The starting design is an 87-residue minibinder against a DUF2690 domain-containing protein from Paenarthrobacter ureafaciens.

Target: MRRFTRRTKLKMASLAASFALAGALGTTLVAPASASAGHTGTDPATTGCASGSFQVDALAVRDQYITGAPQVGATQLMYSPACGTNWVNVYGYANGYKINGYVRSNGYEYGVSAYHAGSGEHTLQLYAPGSVCVYMDYYGFRTSNNLQVHGGSMLYC

Starting binder: MHRRWGLSFPLPRDEERLAAASAAHHRVLREFFDAREGRGSYRHSYDYSLRLEGDRPVFAVEVSLESEAAFRELERRLRAVARRFAA

Modelled complex:
């Protein structure tokens, strides 16, 4: 049913897989993702867990120390029903800011930073299926002086 | 039952003391909410910002907690930070 070969090792290989079927055929077959505690600390994209995932919530990060409180970034909590996992996407909207986002549950914490306008990052994922609670933490800093201008933590069950 | 409260505390005008006071307030929030993790099916949250009210820097915070008693304890701890950095 799904195995492969040749070439490869390669096979199971890459992701910038816009190589023509070279290896002639160095194809990677990925089984459908399934729920497992072993997903904790892995990448939601390469495990297949991001397929079919949805946004649980999104939070604006703003610099409220200046007039207009411009939005300088965002964080977004994602859930994969197929894998029972959660992760946070972090987006930078403005230069001169660092946006941090974290997902936390069951003693694990994974975070990433976005450093400039147009950047987007995601954390590693955490197994916390269904109503098992997770936190999303979000913070914005001015990079010129490391001043934290906005922050928070939300619990989702 | 899940309720929301807002507070704001003056911050020192000196930049180094302002940053230290802001960090101290945040540490109280993080420790308080981490200690309440995992109880029941409600959404605990805090959101804070560094703002100017007029030309006065403040630490503004909005919290969601299960009871007024929980809020009064958090308020007590945050006011202790504010007193420490007053002057």

The binder's second strand runs alongside a target strand, with binder Y46, Y48 and L50 making backbone hydrogen bonds to target S153, G151 and V149. Binder D47 hydrogen-bonds to target Y138 and H150, the strand's far end rests on target Q64 and Y65, and the first helix reaches target Y139, N145 and L147. All structures and effects on binding here are computed, not measured.

Each trial is compared with the reference, the best design so far. Swaps are always in the binder.

## Trial 1: D47I/R51L

D47I/R51L is predicted to weaken binding greatly, and no reliable pose emerges. Isoleucine cannot make D47's hydrogen bonds to target Y138 and H150, a plausible cause, though R51, which lay against target Q64, changes too. The starting design remains the reference.

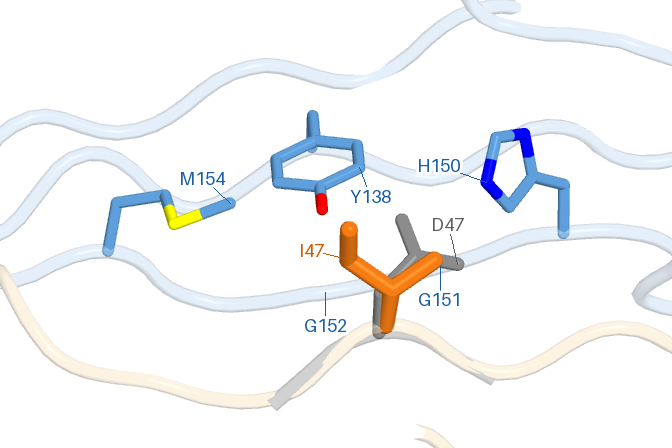
D47I overlaid on the reference pose near target Y138 and H150, with the old side chain gray, the new one orange and target residues blue. These views use one predicted model apiece and draw its polar contacts as dashes; a bond that most other predictions lack is treated as absent in the text.

## Trial 2: E37N/L52K

E37N/L52K leaves predicted binding about the same. N37 still touches target Y135 and adds L155, while K52 lies on target Y65 as leucine did, probably using its aliphatic stem. Neither swap is kept.

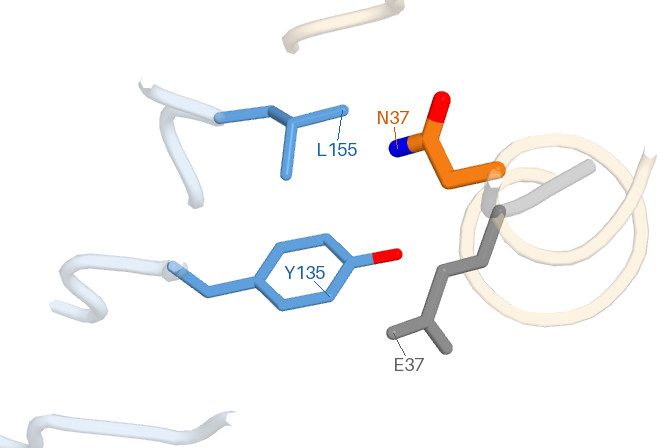
E37N beside target Y135 and L155, with the old binder overlaid on the new pose.

## Trial 3: Y48F/R51P

Y48F/R51P is computed to be highly unfavorable and is dropped, with no dependable pose. Phenylalanine lacks the hydroxyl of Y48, which hydrogen-bonded to target Q148. Proline, replacing a contact with target Q64, restricts the backbone and may distort the pairing strand.

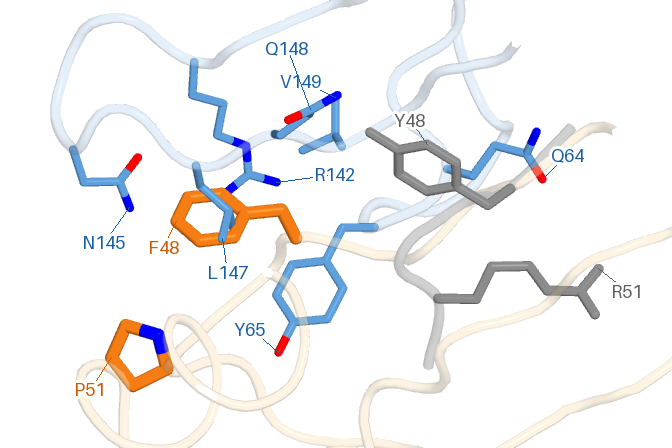
Y48F/R51P overlaid on the reference pose near target Q64, Y65 and Q148.

## Trial 4: D47I/L52W

With D47I/L52W, binding is predicted to weaken sharply, and the placement is uncertain. Tryptophan adds bulk at target Y65, but a second loss involving D47I suggests that target Y138 and H150 need their polar partner. The reference stands.

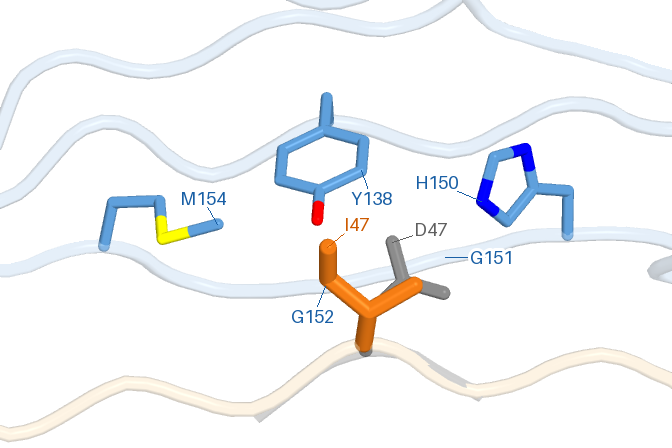
D47I overlaid on the reference pose beside target Y138, H150 and M154.

## Trial 5: R51M/L52Q

R51M/L52Q is predicted to strengthen binding and becomes the reference. M51 and Q52 keep their predecessors' contacts with target Q64 and Y65. Elsewhere, binder Y46 gains a hydrogen bond to target Y139 and binder L50 packs against target V149. The strand may settle better, but neither swap can be credited alone.

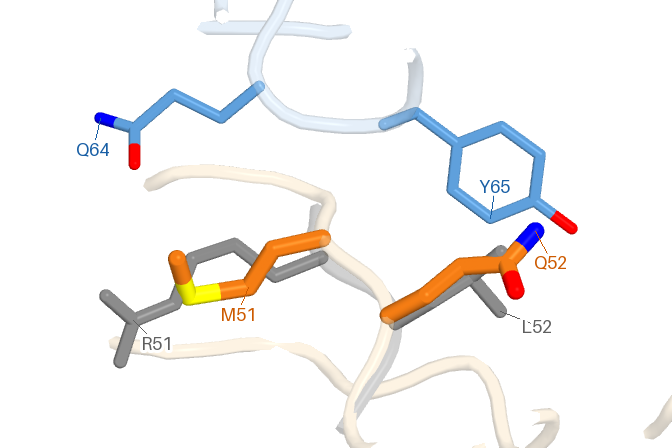
R51M/L52Q next to target Q64 and Y65.

## Trial 6: R30F/L50M

R30F/L50M is computed to be very unfavorable, yields no trustworthy pose and is discarded. Although close to the like-charged target R104, R30 formed salt bridges with target E109 and D137 and a hydrogen bond to Y139, which phenylalanine cannot replace. The longer methionine may also fit poorly among target Y65, L147 and V149.

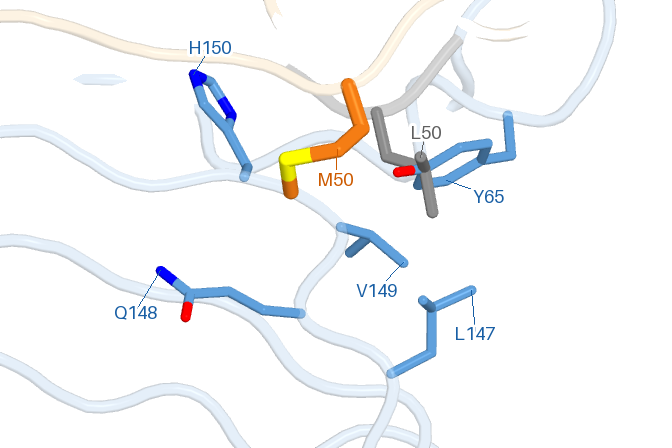
L50M near target Y65, L147 and V149.

## Trial 7: Y42F/Y48P

Y42F/Y48P is predicted to weaken binding severely and is not kept. The binder moves, and neither new residue holds steady contact. Y42 had touched target C157, while Y48 paired with target G151. Proline has no backbone NH to donate, so broken strand pairing is a likely explanation.

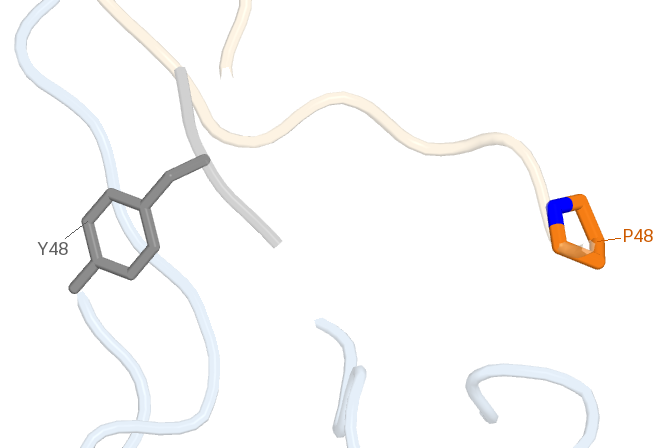
Y48P with the old binder overlaid on the new pose, where no target residue is close enough to draw.

## Trial 8: S49L/M51Q

For S49L/M51Q, the computed effect is strongly unfavorable, so the reference holds. Both original residues touched target Q64, S49 through a hydrogen bond that leucine's side chain cannot form. In the altered pose, L49 has no lasting contact and Q51 only grazes target Y65 and T67.

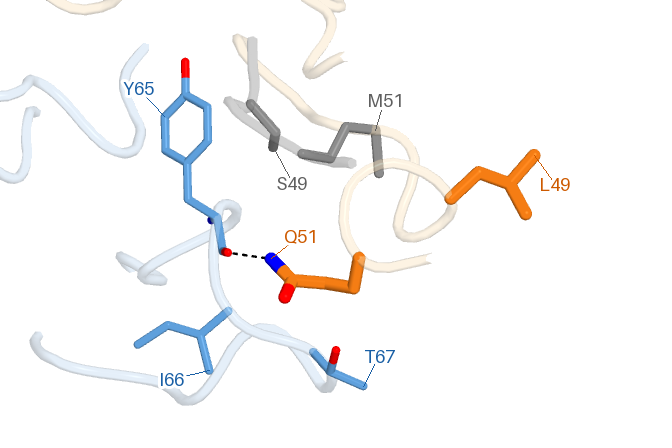
S49L/M51Q near target Y65, I66 and T67, with the old binder overlaid on the new pose.

## Trial 9: D47G/Q52K

D47G/Q52K is predicted to weaken binding drastically, leaves the pose unresolved and is set aside. K52 was tolerated against target Y65 in trial 2, so suspicion falls on G47. Like isoleucine, glycine removes the hydrogen bonds to target Y138 and H150.

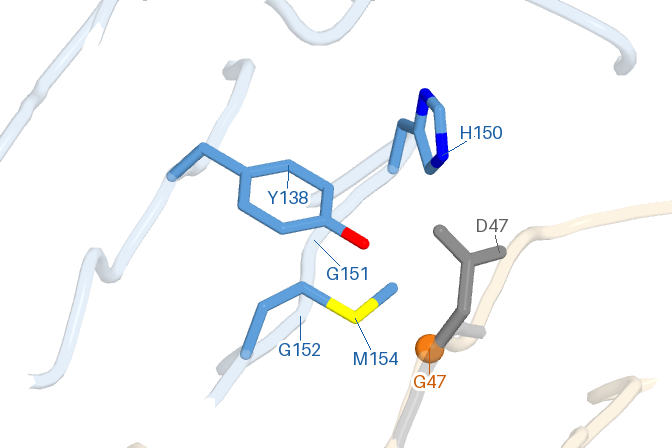
D47G overlaid on the reference pose near target Y138 and H150.

## Trial 10: Y48F/L50V

Y48F/L50V is computed to be favorable and is carried forward. F48 gives up the hydrogen bond to target Q148 but keeps its pairing with G151 and packs against Y139, Q148 and H150. V50, a good strand former, loses packing on target V149 while retaining its backbone bonds and its contacts with Y65 and L147. Binder S22 gains a hydrogen bond to the target Q148 backbone. The tolerance of F48 points to proline as the problem in trial 3.

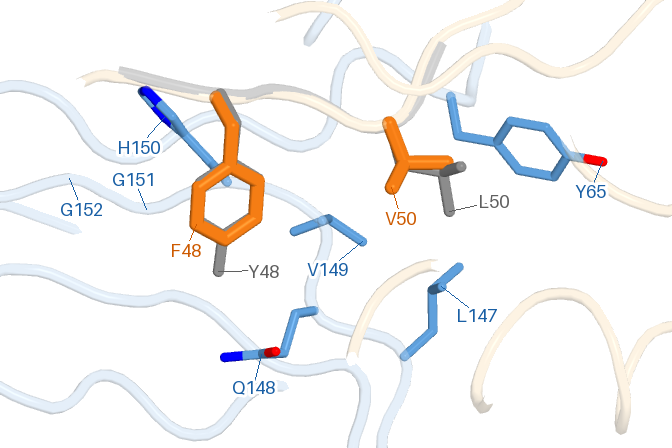
Y48F/L50V along target Y65 and L147 through G152.

## Trial 11: E15Q/R43L

Predicted binding is essentially unchanged by E15Q/R43L, and neither swap is adopted. Q15 preserves the hydrogen bond to target N145, and L43 only brushes target L155, as arginine did, along with R6. Neither charge seems essential.

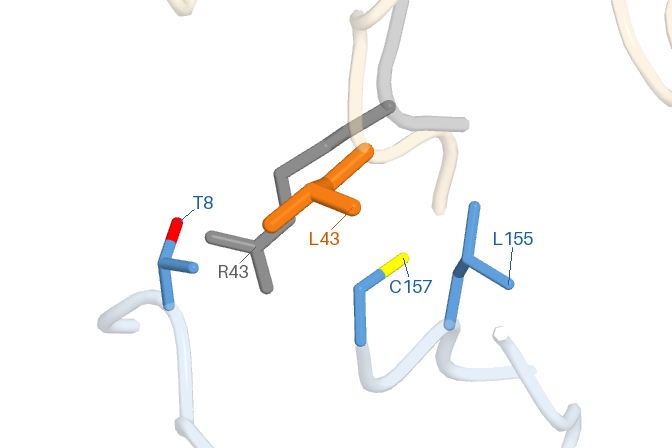
R43L near target T8, L155 and C157.

## Trial 12: E37P/Q52L

E37P/Q52L is predicted to strengthen binding, making it the new reference. P37 loses a salt bridge to target R104 and hardly meets Y135, but neighboring binder G38 gains a backbone hydrogen bond to target Y135. Proline may help set the loop's shape. L52 restores the original hydrophobic side chain on target Y65, and the two contributions cannot be separated.

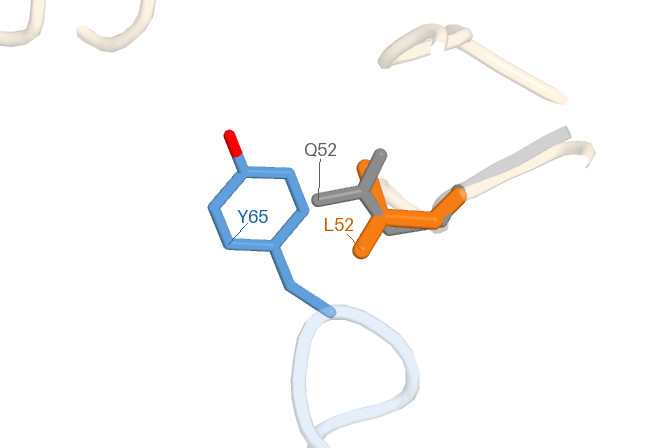
Q52L against target Y65.

## Trial 13: Y46P/L52F

Y46P/L52F is computed to be deeply unfavorable and goes no further. The pose changes, though F52 still reaches target Y65. Y46 had packed against target G152 and S153 and paired with the S153 backbone, whereas P46 has no stable contact. Proline again appears to disrupt the pairing.

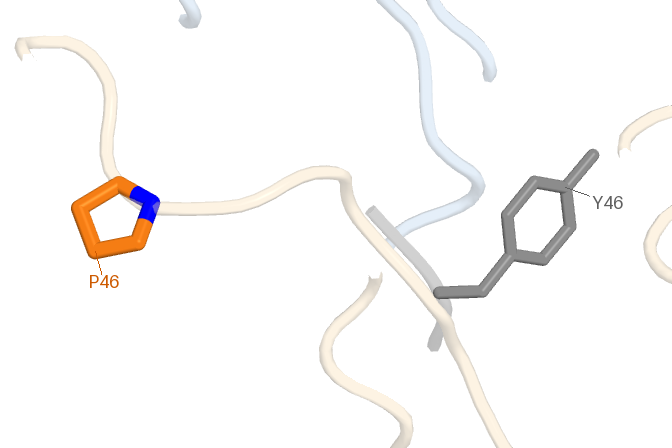
Y46P with the old binder overlaid on the new pose, too far from the target for any of its residues to be drawn.

## Trial 14: L18H/S49L

L18H/S49L is predicted to weaken binding greatly, with no credible pose, and the reference stays. Histidine puts a polar ring where L18 packed against target Y65 and L147, and L49 again removes the hydrogen bond to target Q64. Either could be responsible.

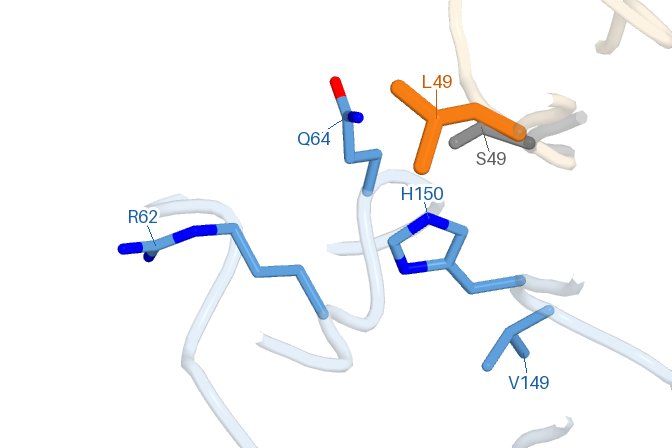
S49L overlaid on the reference pose near target R62, Q64, V149 and H150.

## Trial 15: Y42K/S45L/F85Y

Y42K/S45L/F85Y is computed to be favorable and takes over as the reference. Where Y42 touched target F4 and R7, K42 forms a salt bridge with D57 and packs against M154 and Y156. L45 trades serine's contact with target M154 for Y135, S153 and L155, and pairs with the S153 backbone. Binder R43 now pairs with target L155, and binder H44 hydrogen-bonds to target Y138. Position 85 has no steady contact before or after, so the extended pairing and packing probably explain the gain.

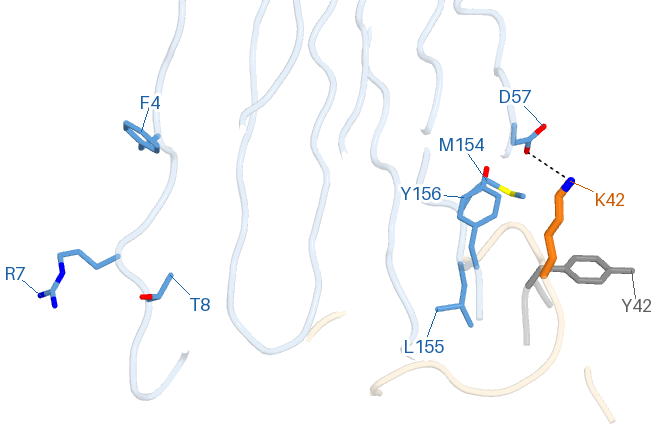
Y42K near target D57, M154 and Y156, with F4 and R7 also drawn.

## Trial 16: H26I/G38W

H26I/G38W is predicted to weaken binding substantially and is not retained. I26 still touches target Q148 but loses histidine's hydrogen bond to it and the packing on Y139. W38 reaches target L155 but gives up glycine's backbone bond to Y135. Binder S22 also loses its bond to target Q148. The added hydrophobic bulk apparently fails to repay these losses.

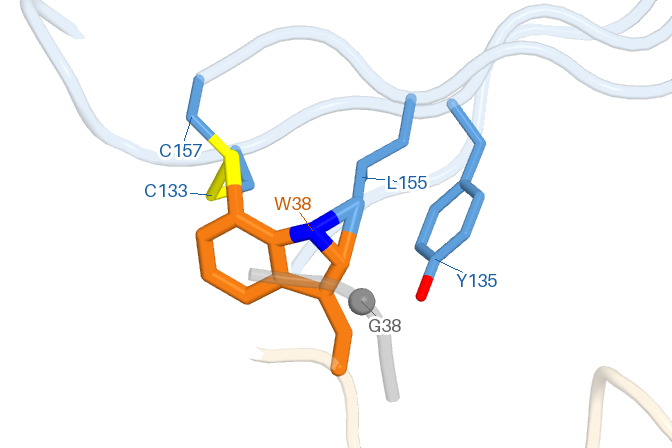
G38W near target C133, Y135, L155 and C157.

## Trial 17: L18V/S22N/V50S

L18V/S22N/V50S is computed to be unfavorable, leaving the reference in place. N22 and S50 add hydrogen bonds to target Q148, but V18 no longer reaches target Y65, and S50 loses the backbone bond to it. Binder P57 and A19 also lose contact with target Y65 and L147, respectively. Extra polar contacts seem a poor exchange for covering this hydrophobic patch.

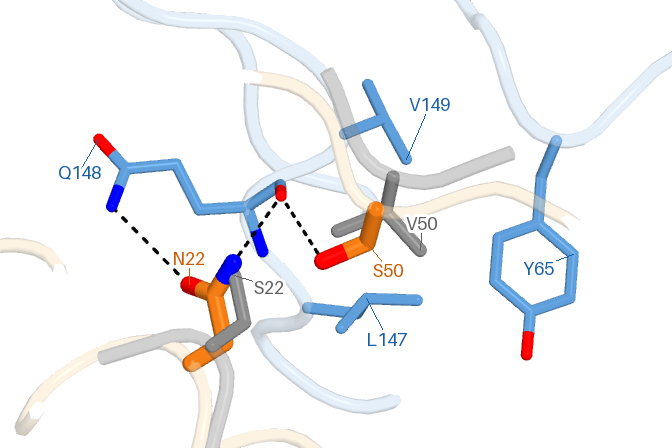
V50S/S22N near target Y65, L147, Q148 and V149.

## The best design and what the target wants

The best design comes from trial 15 and carries E37P/Y42K/S45L/Y48F/L50V/R51M/F85Y. Its interface is confidently modelled, and it is predicted to bind much more strongly than the start.

Final binder: MHRRWGLSFPLPRDEERLAAASAAHHRVLREFFDARPGRGSKRHLYDFSVMLEGDRPVFAVEVSLESEAAFRELERRLRAVARRYAA

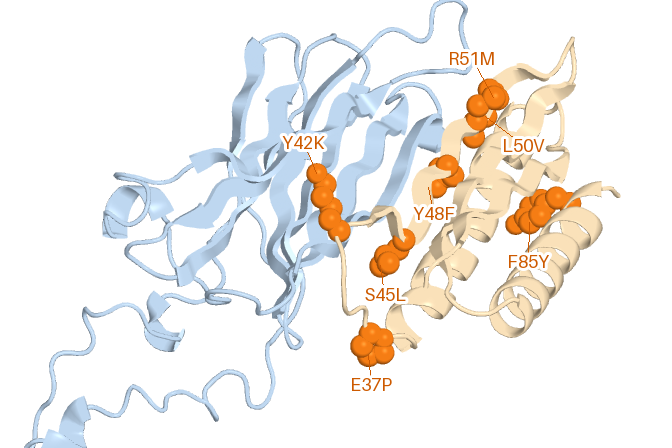
The final complex, with the target pale blue, the binder pale orange and side chains that differ from the start as orange spheres.

The predictions favor an unbroken binder strand paired with target V149 through L155. Along it, they favor leucine at binder 45, aromatics at 46 and 48, aspartate at 47 for target Y138 and H150, and serine at 49 for target Q64. Hydrophobic binder L18, V50 and L52 cover the patch formed by target Y65 and L147, with M51 against target Q64.

Around the strand, the favored design has binder K42 facing target D57, a P37–G38 loop by target Y135, and binder S22 and H26 hydrogen-bonding to target Q148. The predictions argue against proline at 46, 48 or 51, removing the polar groups at 47 or 49, and reducing the hydrophobic cover on target Y65. They also caution against hydrophobic replacements at binder 26, 30 and 38. Since swaps always came in groups, these single-position preferences remain inferences.